# A minibinder against a bacterial nitroreductase family protein

A tyrosine stood out from one of the target's helices, within reach of two helices and a loop of the starting binder. Nearby, target loops offered backbone hydrogen bonds, a nonpolar patch and a cluster of positive charges. The target was a bacterial nitroreductase family protein, and the binder was a 90-residue miniprotein.

Target sequence: MSKEDIKKQIRTAFDHRVAVRVYNDQEISHDDMDFILDTAWLSPSSIGLEAWRFVVLDRKQIEKLRDELKAVAWGAQYQLDTASHFVLLIAEKNARYDSESVKNSLIRRGLGEGDALNSRLATYESFQKNDMKMADNPRALFDWTAKQTYIALGNMMTTASMLGIDSCPIEGFNYEKVNSILANAGIINPDNEGIASMVSFGYRLRDPKHPRSRKPREEVITWLD

Starting binder: RRRRTPAEQDEARRRFFLLLRKVPNKVDPAVLAGATPAQQRFVEDALREIDEEEELNGGNDAFSFGPYPERDYTEEDDELADAFAEFVNR

Here is the predicted structure of the unmutated complex.
Amino acid sequence: MSKEDIKKQIRTAFDHRVAVRVYNDQEISHDDMDFILDTAWLSPSSIGLEAWRFVVLDRKQIEKLRDELKAVAWGAQYQLDTASHFVLLIAEKNARYDSESVKNSLIRRGLGEGDALNSRLATYESFQKNDMKMADNPRALFDWTAKQTYIALGNMMTTASMLGIDSCPIEGFNYEKVNSILANAGIINPDNEGIASMVSFGYRLRDPKHPRSRKPREEVITWLD
Amino acid sequence: RRRRTPAEQDEARRRFFLLLRKVPNKVDPAVLAGATPAQQRFVEDALREIDEEEELNGGNDAFSFGPYPERDYTEEDDELADAFAEFVNR
């Protein structure tokens, strides 16, 4: 396949993709959904921390949570009624340099206990304290891990569109109340995790009524050349 | 028929907009030929509200923020929504 063929396929996916809020009754195959989720799994994260989980709800699981979520997730009303799947993007809380999460991430990647591990932890301490200035701000630490999930979100939506599958990213919900619902359902440990965002997947009921609107390209992209 | 609670009215309104979104992006007057004038006006108002809702969200390609109820739907509005849903599903 030529580079120009690949560019055409990617451009077609971006021309097709919109935020679809109402889906038809067709369900995404487990194989296709699993492939989309692989692109979240294989997404990069800051310091390689991978401080995320992606919780997948098919229609049966959506039905179990629908009424509770609709009460606090005004941005998910139609998607909760019609989508084939939801993915909850979950981020770790309190991923501070001295947390077990950061230490375990380094051990998992092959650093043994000792000078190499301690040196890397000191580098991460300096990063969080001096460069990012977030070490003593729990909200900033969560926002840091939460924004890593948005890389995975973008990869899932792009991959879905290349497969002819529609999606909608969702932020219109009360974060605290959603966390309470998910904790009560046993989906998250609220001491260590929180909802970053949601995304619905399915096949559009209809094409968009209006074309997309974007800023002029030259206002968004600047070449310093 | 008993009066709906506010929550039941909100759900009926959302169901109506879901059903309305199952029709063409604009409604040809010939498609509405069997509808009463009240039903025609209600549908045209609902289509305008859908356009306004899309603009509230920042267009058709933004993170979903949400629909917001702009008005209380009456029992007559709920009956019109149910009648139109039946019409569309024929």

All structures and outcomes here were computed, with each verdict resting on how a predicted interface scored and none on an experiment. Each step applied one or more swaps to the running best and was compared with it.

## The second helix and the loop after it

Step 1 was N57W, in the binder's second helix, where the asparagine rested against target R21. The calculation disfavored it. The variant could not be placed reliably on the target, so it was only a guess that the indole was too bulky for this spot.

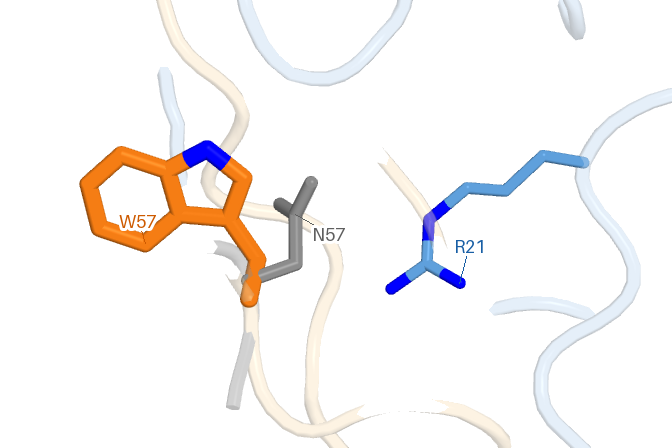
Binder swap N57W beside target R21, with the old side chain in gray, the new one in orange and the target residue in blue. Each close-up shows one of several predicted models, with close polar atoms joined by dashes; a bond that most other predictions lack is treated as absent in the text.

Step 2, N60D, moved into the following loop. Binder N60 made a backbone-to-backbone hydrogen bond with target A19 and also bonded to the backbone of target H210. The variant was inferior by the score and had no trustworthy pose. An asparagine side chain can donate a hydrogen bond and a charged aspartate cannot, which may have cost the link to H210.

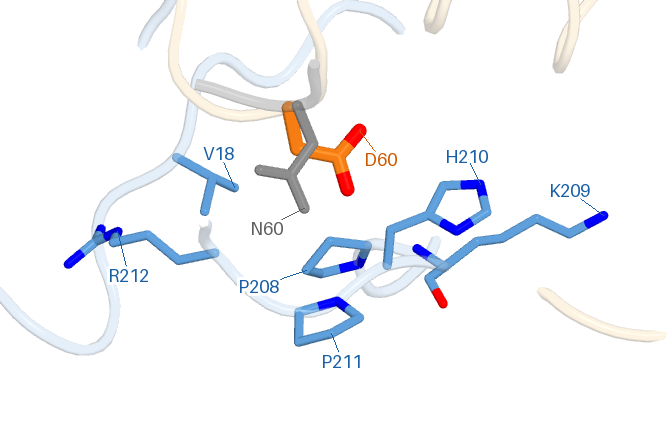
Binder swap N60D with target V18 and the stretch from P208 to R212.

In step 3, D51K replaced a binder aspartate that formed a salt bridge with target K209 and a hydrogen bond with target H210. This swap was expected to hurt. The lysine's position remained uncertain, but a positive charge facing K209 would plausibly have turned attraction into repulsion.

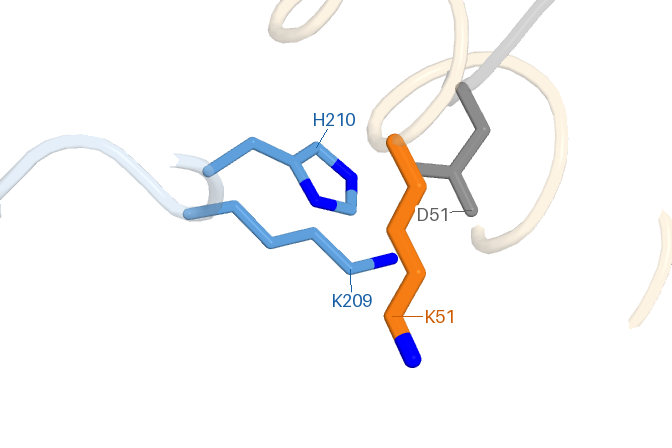
Binder swap D51K, laid onto the earlier pose, beside target K209 and H210.

Step 4 was F63W+S64N+F65V. Binder F63 lay against target Y150, L153 and P169 through E171. Binder S64 hydrogen-bonded to target R21 and Q79 and to the backbone of G75, P169, E171 and G172, while binder F65 paired its backbone with target G75. The combination was disfavored, and no dependable pose emerged. Larger side chains at 63 and 64 may have disturbed a close fit, though no single swap could be blamed.

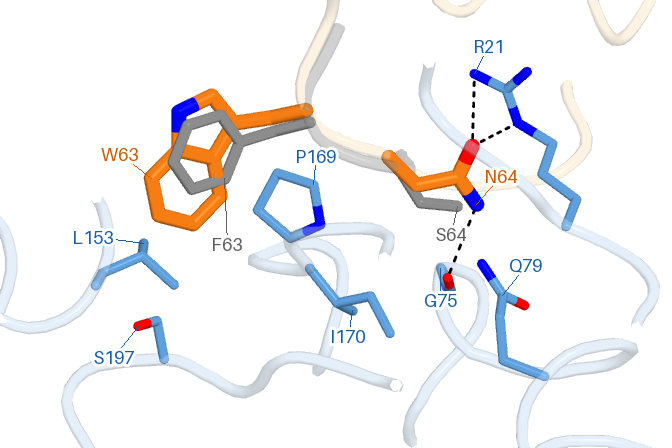
Binder swaps S64N and F63W among target R21, G75, Q79, L153, P169 and I170.

Step 5, N57E, returned to the asparagine lying against target R21. By the score, glutamate was inferior. A salt bridge was chemically possible, but there was no reliable pose in which to look for one. With both an aromatic and an acid disfavored, the position seemed to prefer a compact, neutral side chain.

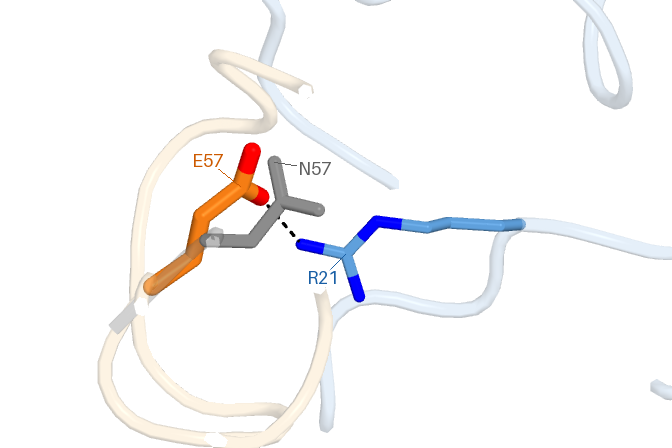
Binder swap N57E next to target R21.

## The first helix and both contact loops

Step 6 combined L20W+N25W+A62K. Binder L20 grazed target R206, and binder A62 brushed target A19, R21 and P169. Binder N25 bonded to the backbone of target D207 and P208 and leaned on K209. The score was essentially unchanged, so the starting design remained the running best.

In the variant, W20 only just reached target Y78, and W25 lay against target R206 and K209. K62 bonded to the backbone of target S213 but sat near the positive charge of R214, and binder D61 lost its salt bridge to target R17. Gains and losses may have cancelled.

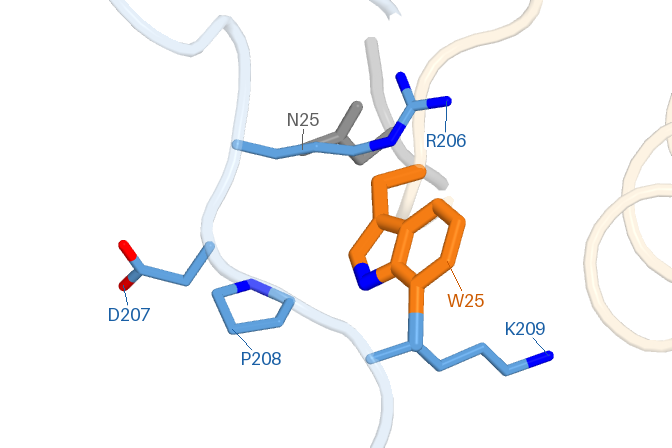
Binder swap N25W beside target R206 through K209, with the old binder laid onto the new pose.

Step 7 was V27S+G66A+Y68P, all in binder loops. V27 had no consistent partner, G66 lightly touched target W74 and G75, and Y68 rested on target W74. The calculation strongly favored this set, and it became the running best.

The binder shifted on the target. S27 bonded to the backbone of target D207, P68 lay against target Q77 and Y78, and A66 kept the glycine's light contacts. Along the first helix, binder D10 gained a salt bridge to target K70, F17 reached target V22 and L20 reached target L205, while some packing on target K209 was lost. Alanine and proline both restrict a backbone, so a stiffer loop may have encouraged the new seating, but the credit belonged to the three swaps together.

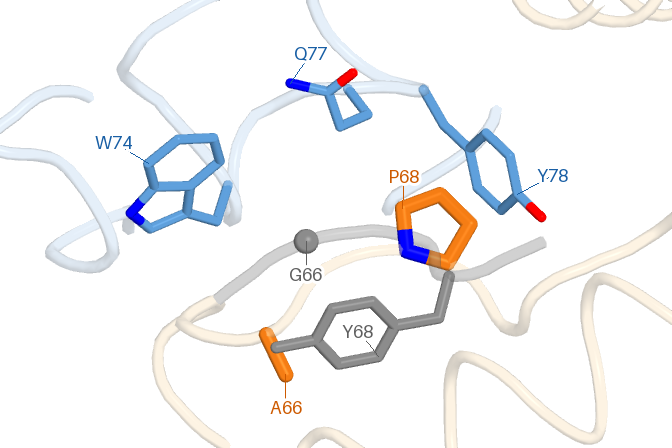
Binder swaps Y68P and G66A near target W74, Q77 and Y78, with the old binder laid onto the new pose.

## Along the face of the first helix

Step 8, L20M, changed the binder leucine that now touched target L205. Methionine was expected to help and was carried forward. It met the same target residue, while binder N25 lost a contact with target R206 and binder G59 lost a hydrogen bond to target R21. The contacts did not explain the gain, although a flexible, unbranched side chain may have fitted L205 more comfortably.

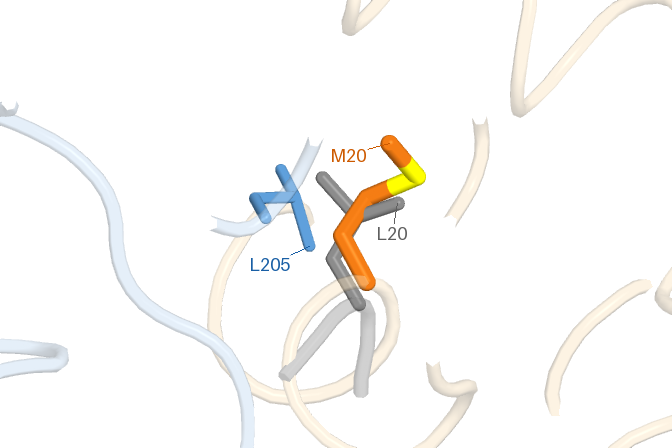
Binder swap L20M against target L205.

Step 9 was R14H. In the running best, binder R14 formed salt bridges with target E63 and D81 and lay alongside target R66 despite their like charges. The swap proved inferior by the score. Histidine hydrogen-bonded to R66 and D81 but made neither salt bridge, suggesting that arginine's reach and charge mattered for spanning the two acids.

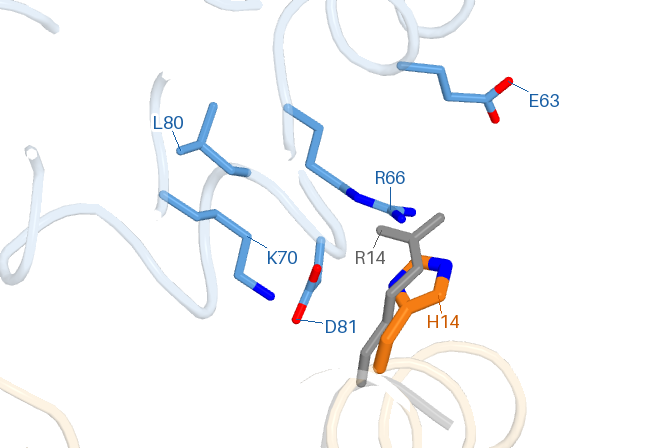
Binder swap R14H among target E63, R66, K70, L80 and D81.

Step 10, R14N+R21S+I50Y, changed that same bridging arginine and two other residues. Binder R21 made a salt bridge and a backbone hydrogen bond with target D25, bonded to the backbone of target D81, and touched target N24, R59 and T82. Binder I50, in the second helix, rested on target V22. The calculation heavily disfavored the set.

N14 made only a hydrogen bond to target K70, and S21 retained just the N24 contact and the backbone bond to D25. Y50 kept V22 and added target L205, R206 and the backbone of target R21. Losing both arginines' salt bridges was a likely cost, though the tyrosine's effect could not be separated.

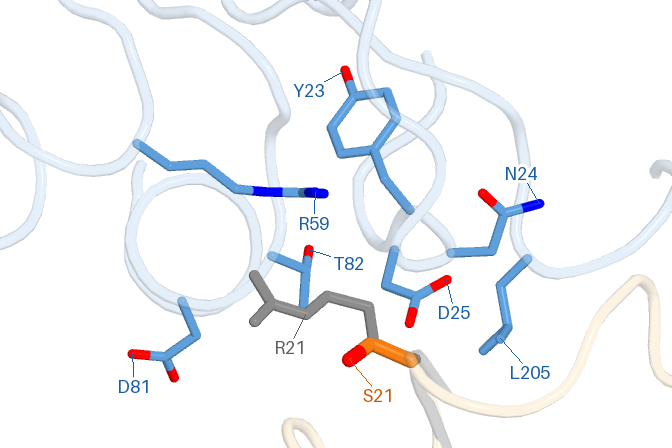
Binder swap R21S with target N24, D25, R59, D81 and T82.

## Beside the target loop from L205 to R214

Step 11 was K26R, at a binder lysine that lay against target L205 and paired backbones with it. The swap was expected to hurt considerably. Arginine preserved both interactions, and the small changes elsewhere, including binder D61 leaving target V18, offered no clear explanation for so large a drop.

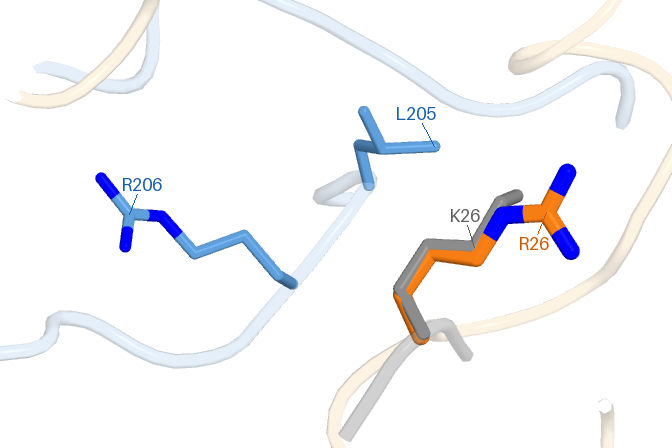
Binder swap K26R beside target L205 and R206.

Step 12 applied N60D to the current running best, where binder N60 still bonded to the backbone of target A19 and H210. It was disfavored, as before. This time the pose could be read: aspartate kept the A19 bond and lost the one to H210, supporting the idea that the position needed a side-chain donor.

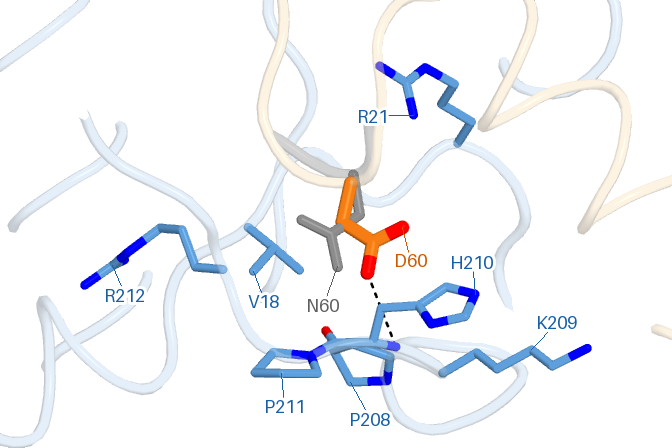
Binder swap N60D with target V18, R21 and P208 through R212.

Step 13, K26P, revisited the lysine paired with target L205. Proline was superior by the score and joined the running best. It still touched L205, but the backbone hydrogen bond was gone, as were the contacts of binder S27 with target D207. Binder P24 gained a contact with target N24. Since arginine had kept the backbone bond and fared much worse, loop shape probably mattered more here than that bond or a positive charge.

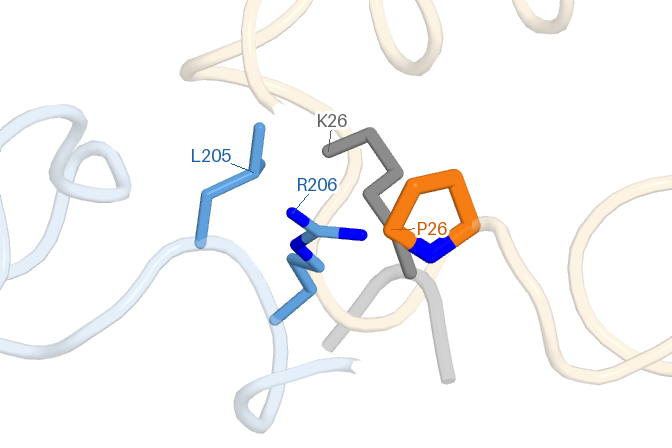
Binder swap K26P beside target L205 and R206.

## Helix contacts with target Y78 and D25

Step 14 was E49V, at a second-helix glutamate that both lay against target Y78 and hydrogen-bonded to it. The variant was far inferior by the score. Valine still touched the tyrosine but lost the hydrogen bond, and binder D61 lost its bond to the backbone of target A19. The missing acceptor for the tyrosine hydroxyl was a likely cause, perhaps compounded by valine's modest helix propensity.

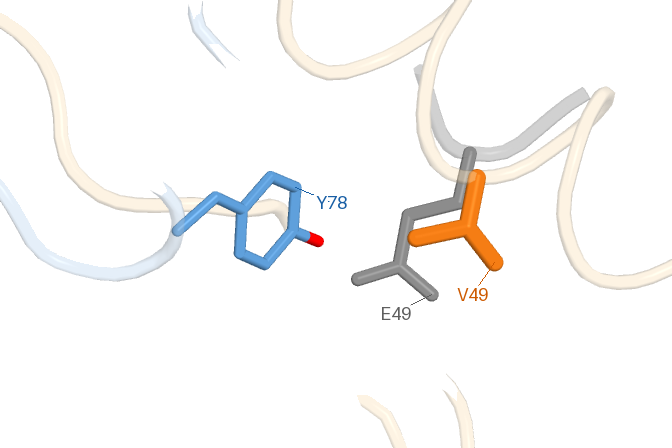
Binder swap E49V against target Y78.

Step 15, R21Q, replaced the binder arginine that formed a salt bridge with target D25 while sitting near positively charged target R59. The calculation had no clear preference, and the arginine stayed. Glutamine kept the backbone pairing with D25 and bonded to the backbone of target Y23, N24 and T82. Those bonds, with relief from R59, may have offset the lost salt bridge.

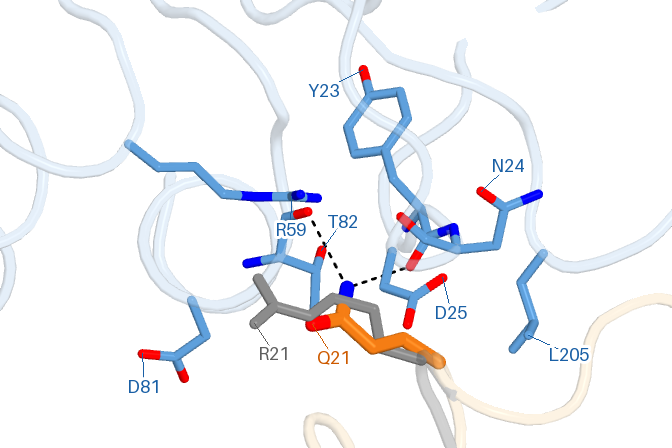
Binder swap R21Q among target Y23, N24, D25, R59 and T82.

## The interface as a whole

The best design of the series carried L20M+K26P+V27S+G66A+Y68P. It was far superior to the start by the score, and its interface was predicted with confidence.

Final binder: RRRRTPAEQDEARRRFFLLMRKVPNPSDPAVLAGATPAQQRFVEDALREIDEEEELNGGNDAFSFAPPPERDYTEEDDELADAFAEFVNR

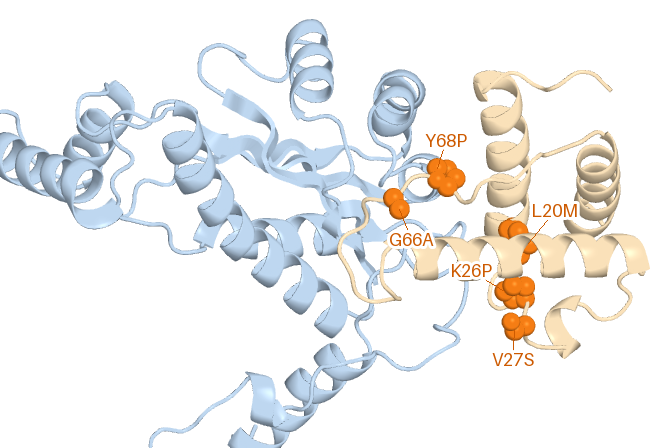
The final complex, with the target in pale blue, the binder in pale orange and side chains that differ from the start as orange spheres.

The predictions favored keeping the binder's 57 to 65 segment, with a compact neutral residue at 57 and a hydrogen-bond donor at 60. Within it, D61 met target R17, R212 and R214, F63 covered the patch around target Y150, L153 and P169, and the small S64 sat in a web of hydrogen bonds, though none of those three was varied alone.

On the binder's helices, the calculation preferred a long cation at 14 for target E63 and D81, methionine at 20 for target L205, a hydrogen-bonding glutamate at 49 for target Y78, and an acid at 51 for target R206 and K209. Position 21 accepted either arginine or glutamine. In the loops it favored proline at 26, and proline at 68 in company with S27 and A66.

The changes to avoid, by these predictions, were shortening the arginine at 14, reversing the charge at 51, removing the hydrogen bonds at 49 or 60, placing arginine at 26, putting bulk or an acid at 57, and rewriting 63 to 65 together.